The target, a DUF433 domain-containing protein from the PVC group: MKTKTPTPTPHIWLDETGRAWIDDTNIKVIEVVLDKMRPERWTADQIYEAHDHYLSLAQIYAAFAYYYDHQAEFDEEIERQDRMVEEMRAQSLNSPGRQKLRAMGLIP

The starting antibody Fv: VH: EVQLVESGGGLVQPGGSLRLSCAASGYTSSKRSIHWVRQAPGKGLEWIGGIRLDDGKTIFSPKFKGRFTISADTSKNTAYLQMNSLRAEDTAVYYCARGDKGSQLGYWGQGTLVTVSS VL: DIQMTQSPSSLSASVGDRVTITCRASSSVYSNFLHWYQQKPGKAPKLLIYSADNLESGVPSRFSGSRSGTDFTLTISSLQPEDFATYYCQQKDYESRIFTFGQGTKVEIK

Predicted structure:
């Protein structure tokens, strides 16, 4: 059972480790922020569709608001995750999955 | 308390059709989706597709598009899987599951067996 | 299609052993939208871990999840008799909205 610490931002609460969550959705704020930061630059409406309407627009905009109120912490974590992903991607350049995508013409 | 109960399974001849039902007991929010997942004997889980309950939009695994359709009657808290042109390889236990709280399937029915045999 | 490759496909272990199961997603995604399910014979799957590393309510603390990029790991720190089951990972691809299960990992007593 998670301990919930409320925040001043509606819909947003913190767990014991300080991670921000959206209501009872089992979706972290950082996951919505990463959706926003995709190369395609998804709007709130596009995120709403991508989650099959599981998240409300109010919840999505609350996640955005919380992000901007705590932007330095989120940007540092996102940057750390990006470095980890690039390291794993470099190690997986000839992986079976990437070879399949290359054969399909979806990546170089 | 939400519970999902599948029904409509049974024995059917190849080429036949069958409609499965997934009845939710208790309250069901329009902000949820219902998914169908099957499991052939001794095999793994295979996602068939799902339906969003607020607008009725369906998504299918490419493998099943064209033979299977998914619908819902929210007034009865029930989703349906219509299966046509059934083959022996469609023999499986068919589960329904509710997609809520992100992309996980947190509530599952107990499954209904469909056997396709002459 | 996003491919989910689990390893191993089966394993035998003794009570008390540490068990590790790996699920590899396509390298095109660095999302942590991966979930783990436990299924016992004749029963429906049960959600075990959501969003890579969060225990579902009522799940024993000997279960844990972790991720490193597209590689996801389920760990049972000290295997118990009730843990003999088949374990599945599952992901949702945001672009296609298709759900994909791994092929499963059967954990047997030996």
């Amino acid at each position: 059972m998670k301990t919930k610490t409320p925040t001043p931002t509606p819909h947003i609460w913190l767990d014991e480790t300080g991670r921000a969550w959206i209501d009872d959705t089992n979706i972290k704020v950082i996951e919505v922020v990463l959706d926003k930061m995709r190369p395609e630059r998804w709007t709130a409406d596009q995120i709403y569709e991508a989650h099959d309407h599981y998240l409300s627009l109010a919840q999505i905009y609350a996640a955005f608001a919380y992000y901007y109120d705590h932007q330095a912490e989120f940007d540092e974590e996102i940057e750390r995750q990006d470095r980890m992903v690039e390291e794993m991607r470099a190690q997986s350049l000839n992986s079976p999955g990437r070879q399949k995508l290359r054969a399909m013409g979806l990546i170089p | 308390e939400v519970q999902l109960v599948e029904s409509g399974g049974g024995l059917v001849q190849p080429g036949g059709s069958l409609r499965l039902s997934c009845a939710a007991s208790g309250y069901t929010s329009s902000k949820r989706s219902i998914h169908w997942v099957r499991q052939a004997p001794g095999k793994g889980l295979e996602w068939i597709g799902g339906i969003r309950l607020d607008d009725g939009k369906t998504i299918f695994s490419p493998k099943f598009k064209g033979r299977f359709t998914i619908s819902a009657d929210t007034s009865k808290n029930t989703a349906y899987l219509q299966m046509n042109s059934l083959r022996a390889e469609d023999t499986a236990v068919y589960y329904c599951a509710r997609g809520d709280k992100g992309s996980q399937l947190g509530y599952w029915g107990q499954g209904t067996l469909v056997t396709v045999s002459s | 299609d996003i491919q989910m490759t689990q390893s191993p496909s089966s394993l035998s272990a003794s009570v008390g052993d540490r068990v590790t199961i790996t699920c590899r997603a396509s390298s095109s995604v660095y999302s942590n939208f991966l979930h783990w399910y436990q299924q016992k014979p004749g029963k429906a799957p049960k959600l075990l871990i959501y969003s890579a590393d969060n225990l579902e309510s009522g799940v024993p603390s000997r279960f844990s999840g972790s991720r490193s990029g597209t590689d996801f790991t389920l760990t049972i720190s000290s295997l118990q008799p009730e843990d003999f089951a088949t374990y599945y990972c599952q992901q949702k691809d945001y672009e296609s909205r298709i759900f994909t299960f791994g092929q499963g990992t059967k954990v047997e007593i030996k």

Binder residues carry H: or L: for the heavy or light chain and are numbered sequentially along each; unprefixed residues are the target's. All structures and binding changes were computed, and none was confirmed by measurement.

The site mixed charged and aromatic patches. H:Arg52 in CDR-H2 paired with Glu49 and Asp52, while CDR-H3 met Thr25, Asn26 and Tyr54. CDR-L1 lay against Glu31 and His51, CDR-L2 reached Arg19 and Trp21, and L:Tyr94 in CDR-L3 rested on Trp42, Ala50 and His51.

The first step examined H:R52S + L:N54D. Predicted binding was diminished relative to the starting baseline. Serine could not reproduce the salt bridges of H:Arg52, and L:Asn54 had rested against Trp21. The variant could not be placed reliably, so its contacts and each edit's share of the loss were unknown.

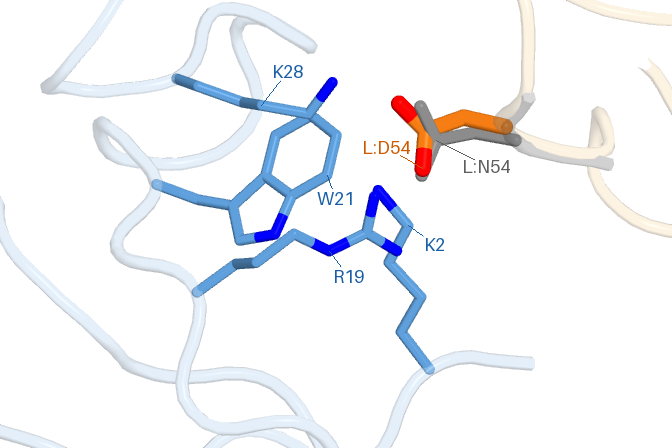
L:N54D overlaid on the earlier pose, with the old side chain gray, the new one orange, and target Lys2, Arg19, Trp21 and Lys28 blue. Dashes in these pictures mark polar contacts in a single prediction; the text follows the consensus of the predictions, so the two can differ.

Under H:R52H + L:D53E, modelled binding was worse. The arginine became a shorter, mostly neutral histidine, and the acid paired with Arg19 grew longer. Either could have disturbed charge pairing, but no dependable pose emerged.

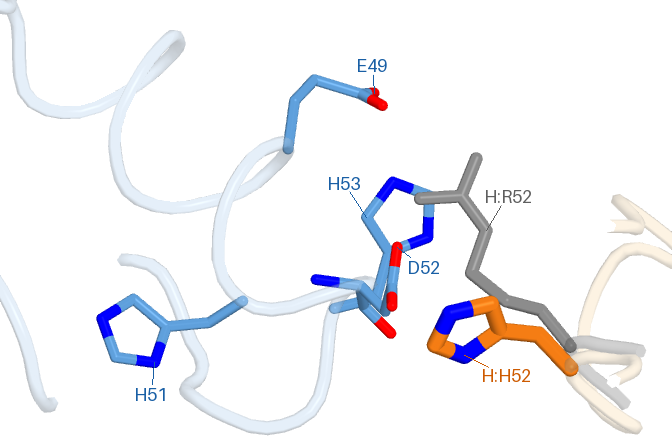
H:R52H overlaid on the earlier pose, near Glu49, His51, Asp52 and His53.

In simulations, the L:R97A variant was predicted to bind about as favorably as the baseline. Alanine gave up a CDR-L3 salt bridge to Asp52, and L:Asp53 lost its bridge to Arg19. Neither seemed essential in this pose, but the edit was not kept.

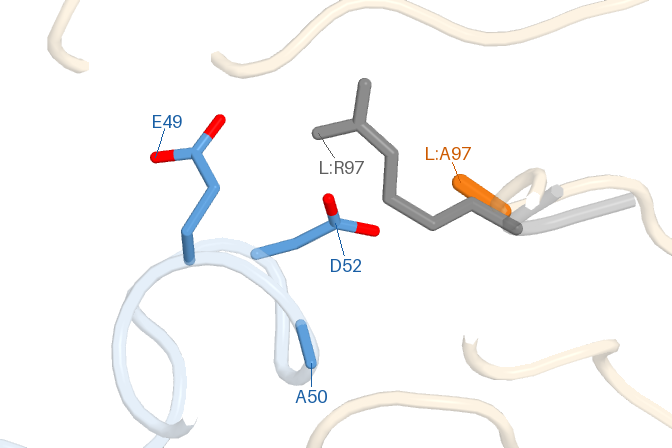
L:R97A beside Glu49, Ala50 and Asp52.

H:K101Q amounted to a neutral edit for predicted binding and was set aside. Glutamine in CDR-H3 still lay against Asn26 and Tyr54, added Thr25, and traded a backbone hydrogen bond to Tyr54 for a side-chain bond to Asn26, apparently an even exchange.

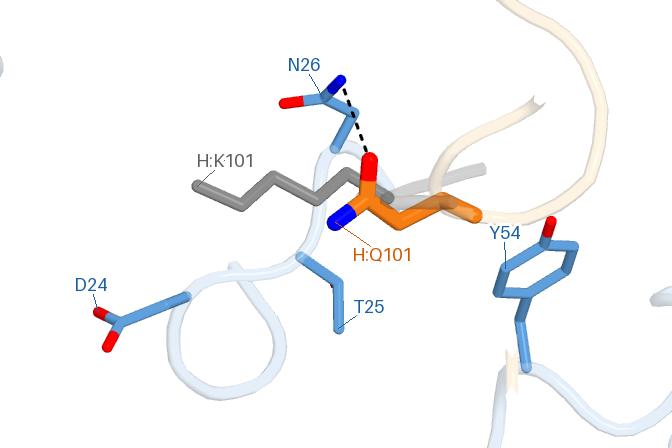
H:K101Q with Asp24, Thr25, Asn26 and Tyr54.

Introduced into the binder, L:N32M + L:Y50H compromised predicted affinity. L:Asn32 in CDR-L1 had only grazed Lys28 and Glu31, while the framework's L:Tyr50 had leaned on Asn26. Shrinking that ring may have hurt, but the modelled placement was too uncertain to tell.

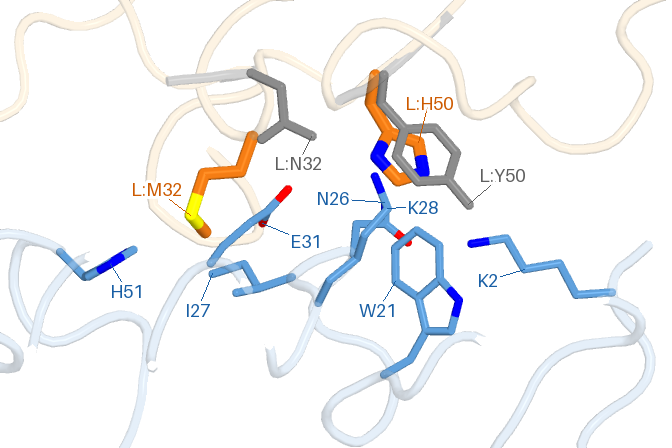
L:N32M + L:Y50H overlaid on the earlier pose, near Trp21, Asn26, Lys28 and Glu31.

The next step examined L:S28Y + L:S51N. Computed binding was essentially unaffected, and the baseline stayed. Neither residue at L:28 engaged the target steadily, and L:Asn51 preserved serine's hydrogen bond to the Asn26 backbone, although the pose shifted.

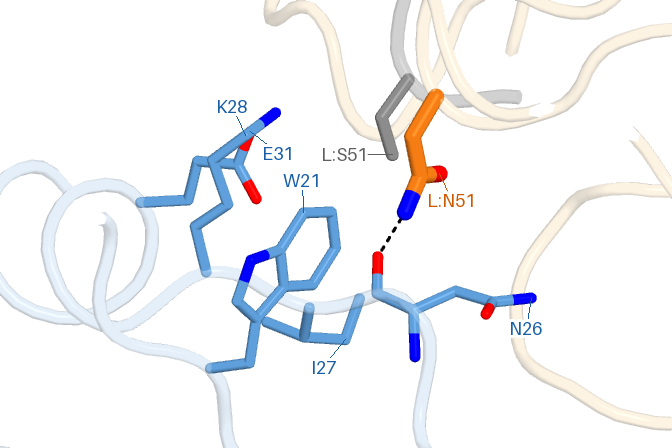
L:S51N with Trp21, Asn26, Ile27 and Lys28.

Under H:R52K + L:Y94T, predicted binding was worse. Lysine retained the positive charge, whereas threonine removed the ring that had covered Trp42, Ala50 and His51. Lost aromatic packing was a plausible cause, though no trustworthy pose supported it.

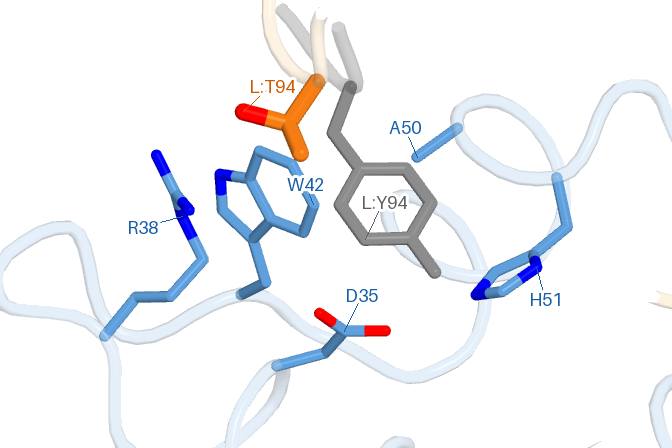
L:Y94T overlaid on the earlier pose, near Arg38, Trp42, Ala50 and His51.

In simulations, the H:R52N + H:D55N variant was predicted to bind less favorably than the baseline. Both CDR-H2 charges disappeared. Since H:Asp55 had merely brushed His53, losing the arginine's salt bridges seemed the likelier cause, but the new contacts could not be established.

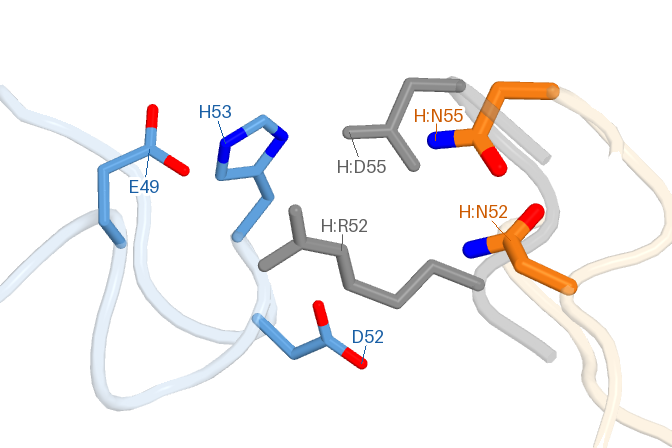
H:R52N + H:D55N with Glu49, Asp52 and His53.

H:D54S + L:F33Y was a predicted upgrade to binding and became the baseline. H:Ser54 kept the hydrogen bond to His53 while removing a negative charge from a loop facing acidic residues, which may have helped. In CDR-L1, L:Tyr33 stayed against Glu31 but no longer against His51. The contacts did not clearly explain the gain.

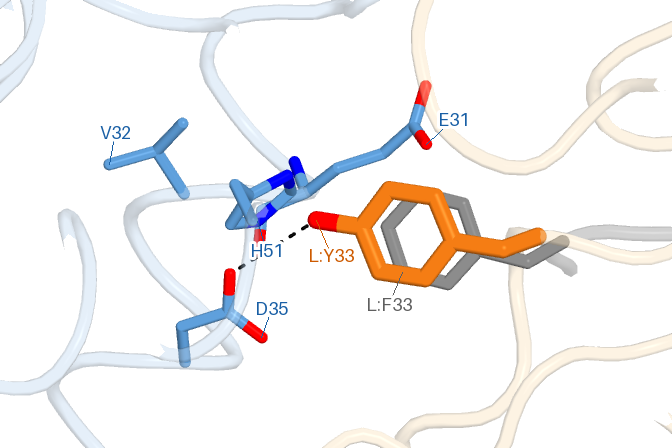
L:F33Y with Glu31, Val32, Asp35 and His51.

Introduced together, H:K101G + L:N54D improved predicted affinity, and both were carried forward. Glycine surrendered the lysine's packing against Asn26 and Tyr54. L:Asp54 remained on Trp21 and replaced a hydrogen bond to Arg19 with salt bridges to Arg19 and Lys28, suggesting that an acid suited this basic patch. L:Tyr33 and L:Tyr50 also gained hydrogen bonds, to His51 and Asn26 respectively. In hindsight, the first step's loss more likely came from H:R52S.

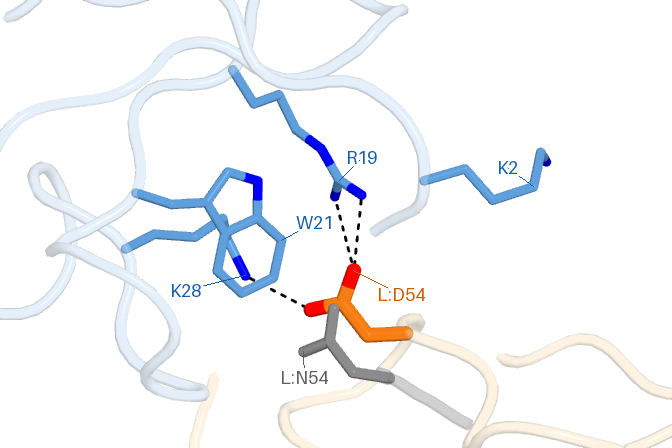
L:N54D among Lys2, Arg19, Trp21 and Lys28.

H:R52K + L:S27A was examined next. Modelled binding was about the same, and neither edit was kept. L:27 made no lasting contact either way. Lysine exchanged the arginine's salt bridges for a hydrogen bond to the Asp52 backbone. Another cation thus seemed tolerable here, pointing toward L:Y94T in the earlier pairing, albeit on a different baseline.

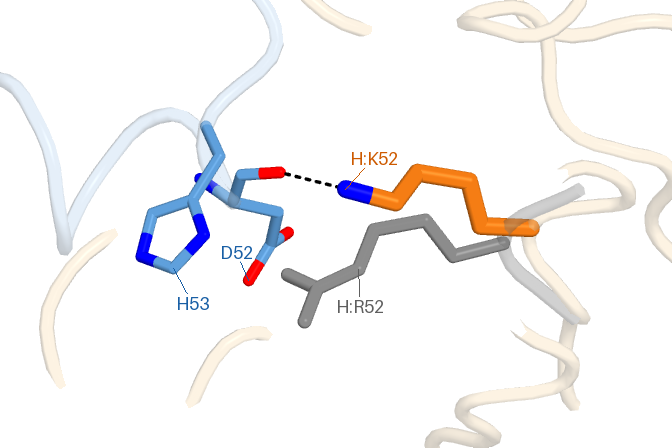
H:R52K near Asp52 and His53, with the old binder overlaid on the new pose.

Under L:N32Y, predicted binding was far better, giving a new baseline. Asparagine had by then been engaging only Glu31. Tyrosine spread across the helical residues Ile30, Glu31, Leu34 and Gln81 and hydrogen-bonded to Glu77, so a broad ring with a polar tip appeared to suit this mixed surface. The pose shifted too: H:Ser33 gained a hydrogen bond to Asp52, while H:Arg52 lost its salt bridge there.

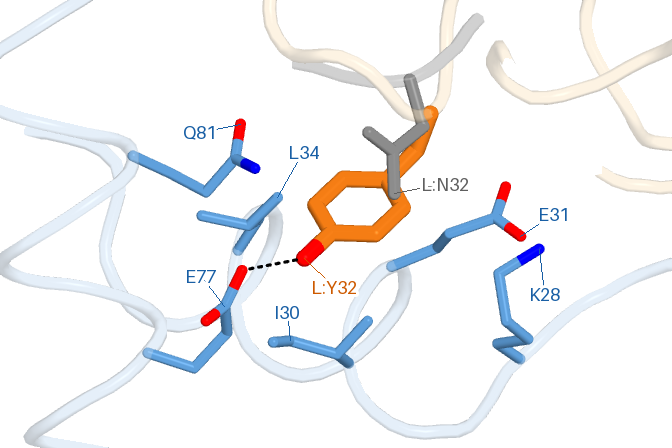
L:N32Y with Ile30, Glu31, Leu34, Glu77 and Gln81.

In simulations, the L:D53E variant was predicted to bind far less favorably than the baseline. Glutamate still paired with Arg19, so the local contact did not explain the loss. The pose moved, however, and CDR-H1 lost contacts with Asp52 and His53. Accommodating the extra methylene may have displaced the binder.

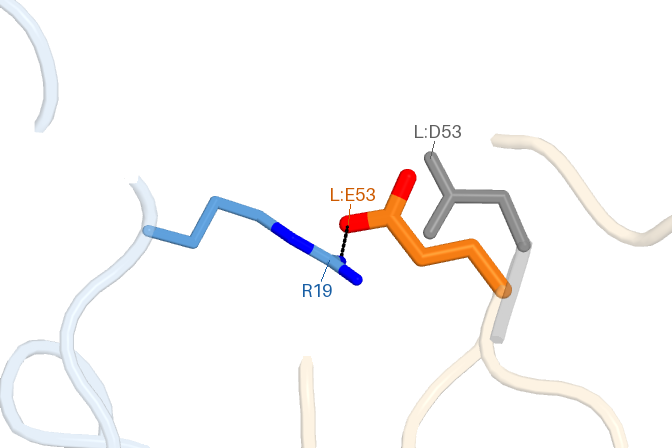
L:D53E beside Arg19.

L:D54N + L:Y94L was a large downgrade to computed binding. Asparagine stayed on Trp21 but forfeited salt bridges to Lys2, Arg19 and Lys28. In the baseline, L:Tyr94 had packed against and hydrogen-bonded to Leu34 and Arg38; leucine instead settled on Trp42, Ala50 and His51 in a shifted pose. Either loss could have mattered.

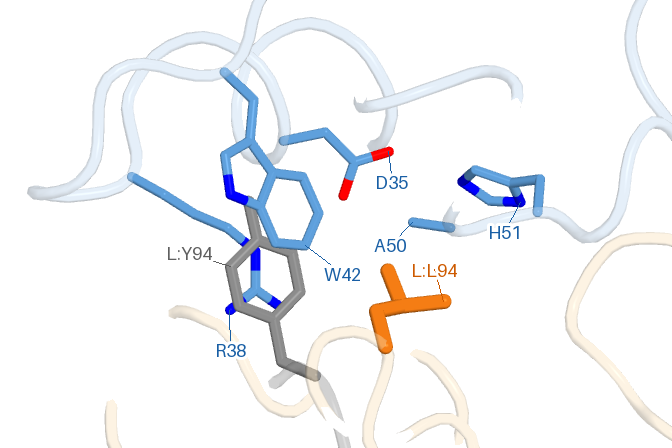
L:Y94L near Arg38, Trp42, Ala50 and His51, with the old binder overlaid on the new pose.

Introduced into the baseline, L:Y32F + L:E95K severely compromised predicted affinity. Phenylalanine kept Glu31 and Leu34 but lost Ile30, Gln81 and the hydrogen bond to Glu77. In CDR-L3, L:Glu95 had only skimmed Arg38 and Arg89, whereas lysine paired with Glu40. The missing hydroxyl, the new charge pair or both may have driven the accompanying change of pose.

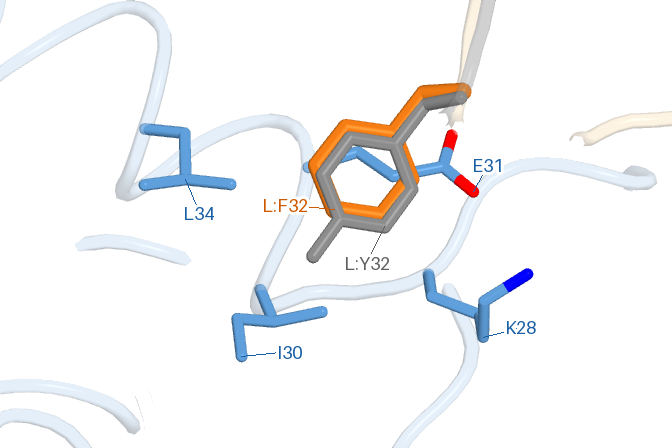
L:Y32F near Ile30, Glu31 and Leu34, with the old binder overlaid on the new pose.

L:Y94F was then examined alone. Predicted binding was greatly diminished. Removing just the hydroxyl eliminated the hydrogen bond to the Leu34 backbone, and the ring returned to Trp42, Ala50 and His51 as CDR-H1 contacts fell away. That hydroxyl probably helped hold the baseline's pose.

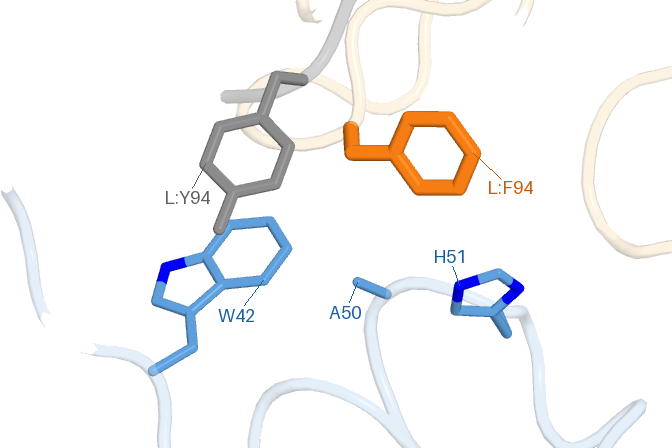
L:Y94F near Trp42, Ala50 and His51, with the old binder overlaid on the new pose.

The best design combined H:D54S + H:K101G + L:N32Y + L:F33Y + L:N54D and was predicted to bind far better than the start, with a confidently modelled interface.

Its sequence: VH: EVQLVESGGGLVQPGGSLRLSCAASGYTSSKRSIHWVRQAPGKGLEWIGGIRLSDGKTIFSPKFKGRFTISADTSKNTAYLQMNSLRAEDTAVYYCARGDGGSQLGYWGQGTLVTVSS VL: DIQMTQSPSSLSASVGDRVTITCRASSSVYSYYLHWYQQKPGKAPKLLIYSADDLESGVPSRFSGSRSGTDFTLTISSLQPEDFATYYCQQKDYESRIFTFGQGTKVEIK

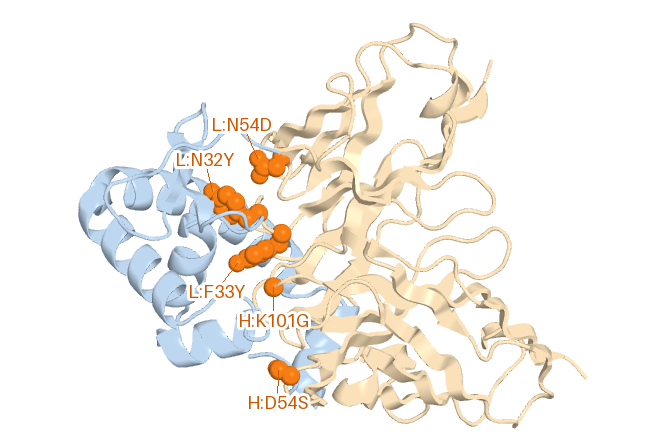
The whole final complex, with the target pale blue, the binder pale orange and side chains differing from the start as orange spheres.

The predictions most clearly favored tyrosines at L:32 and L:94, each supported by a single edit. Both combined packing around Leu34 with a hydroxyl hydrogen bond, to Glu77 and the Leu34 backbone respectively. L:Tyr30 and L:Ser31 extended the interface around Gln81, though neither was varied. The basic patch of Lys2, Arg19 and Lys28 favored short acids, the aspartates at L:53 and L:54, while Glu49 and Asp52 appeared to want a cation at H:52. Serine at H:54, glycine at H:101 and tyrosine at L:33 were favored only within paired edits.

The predictions argued against uncharged residues at H:52, a longer acid at L:53, and replacing either key tyrosine with a side chain that offered packing alone.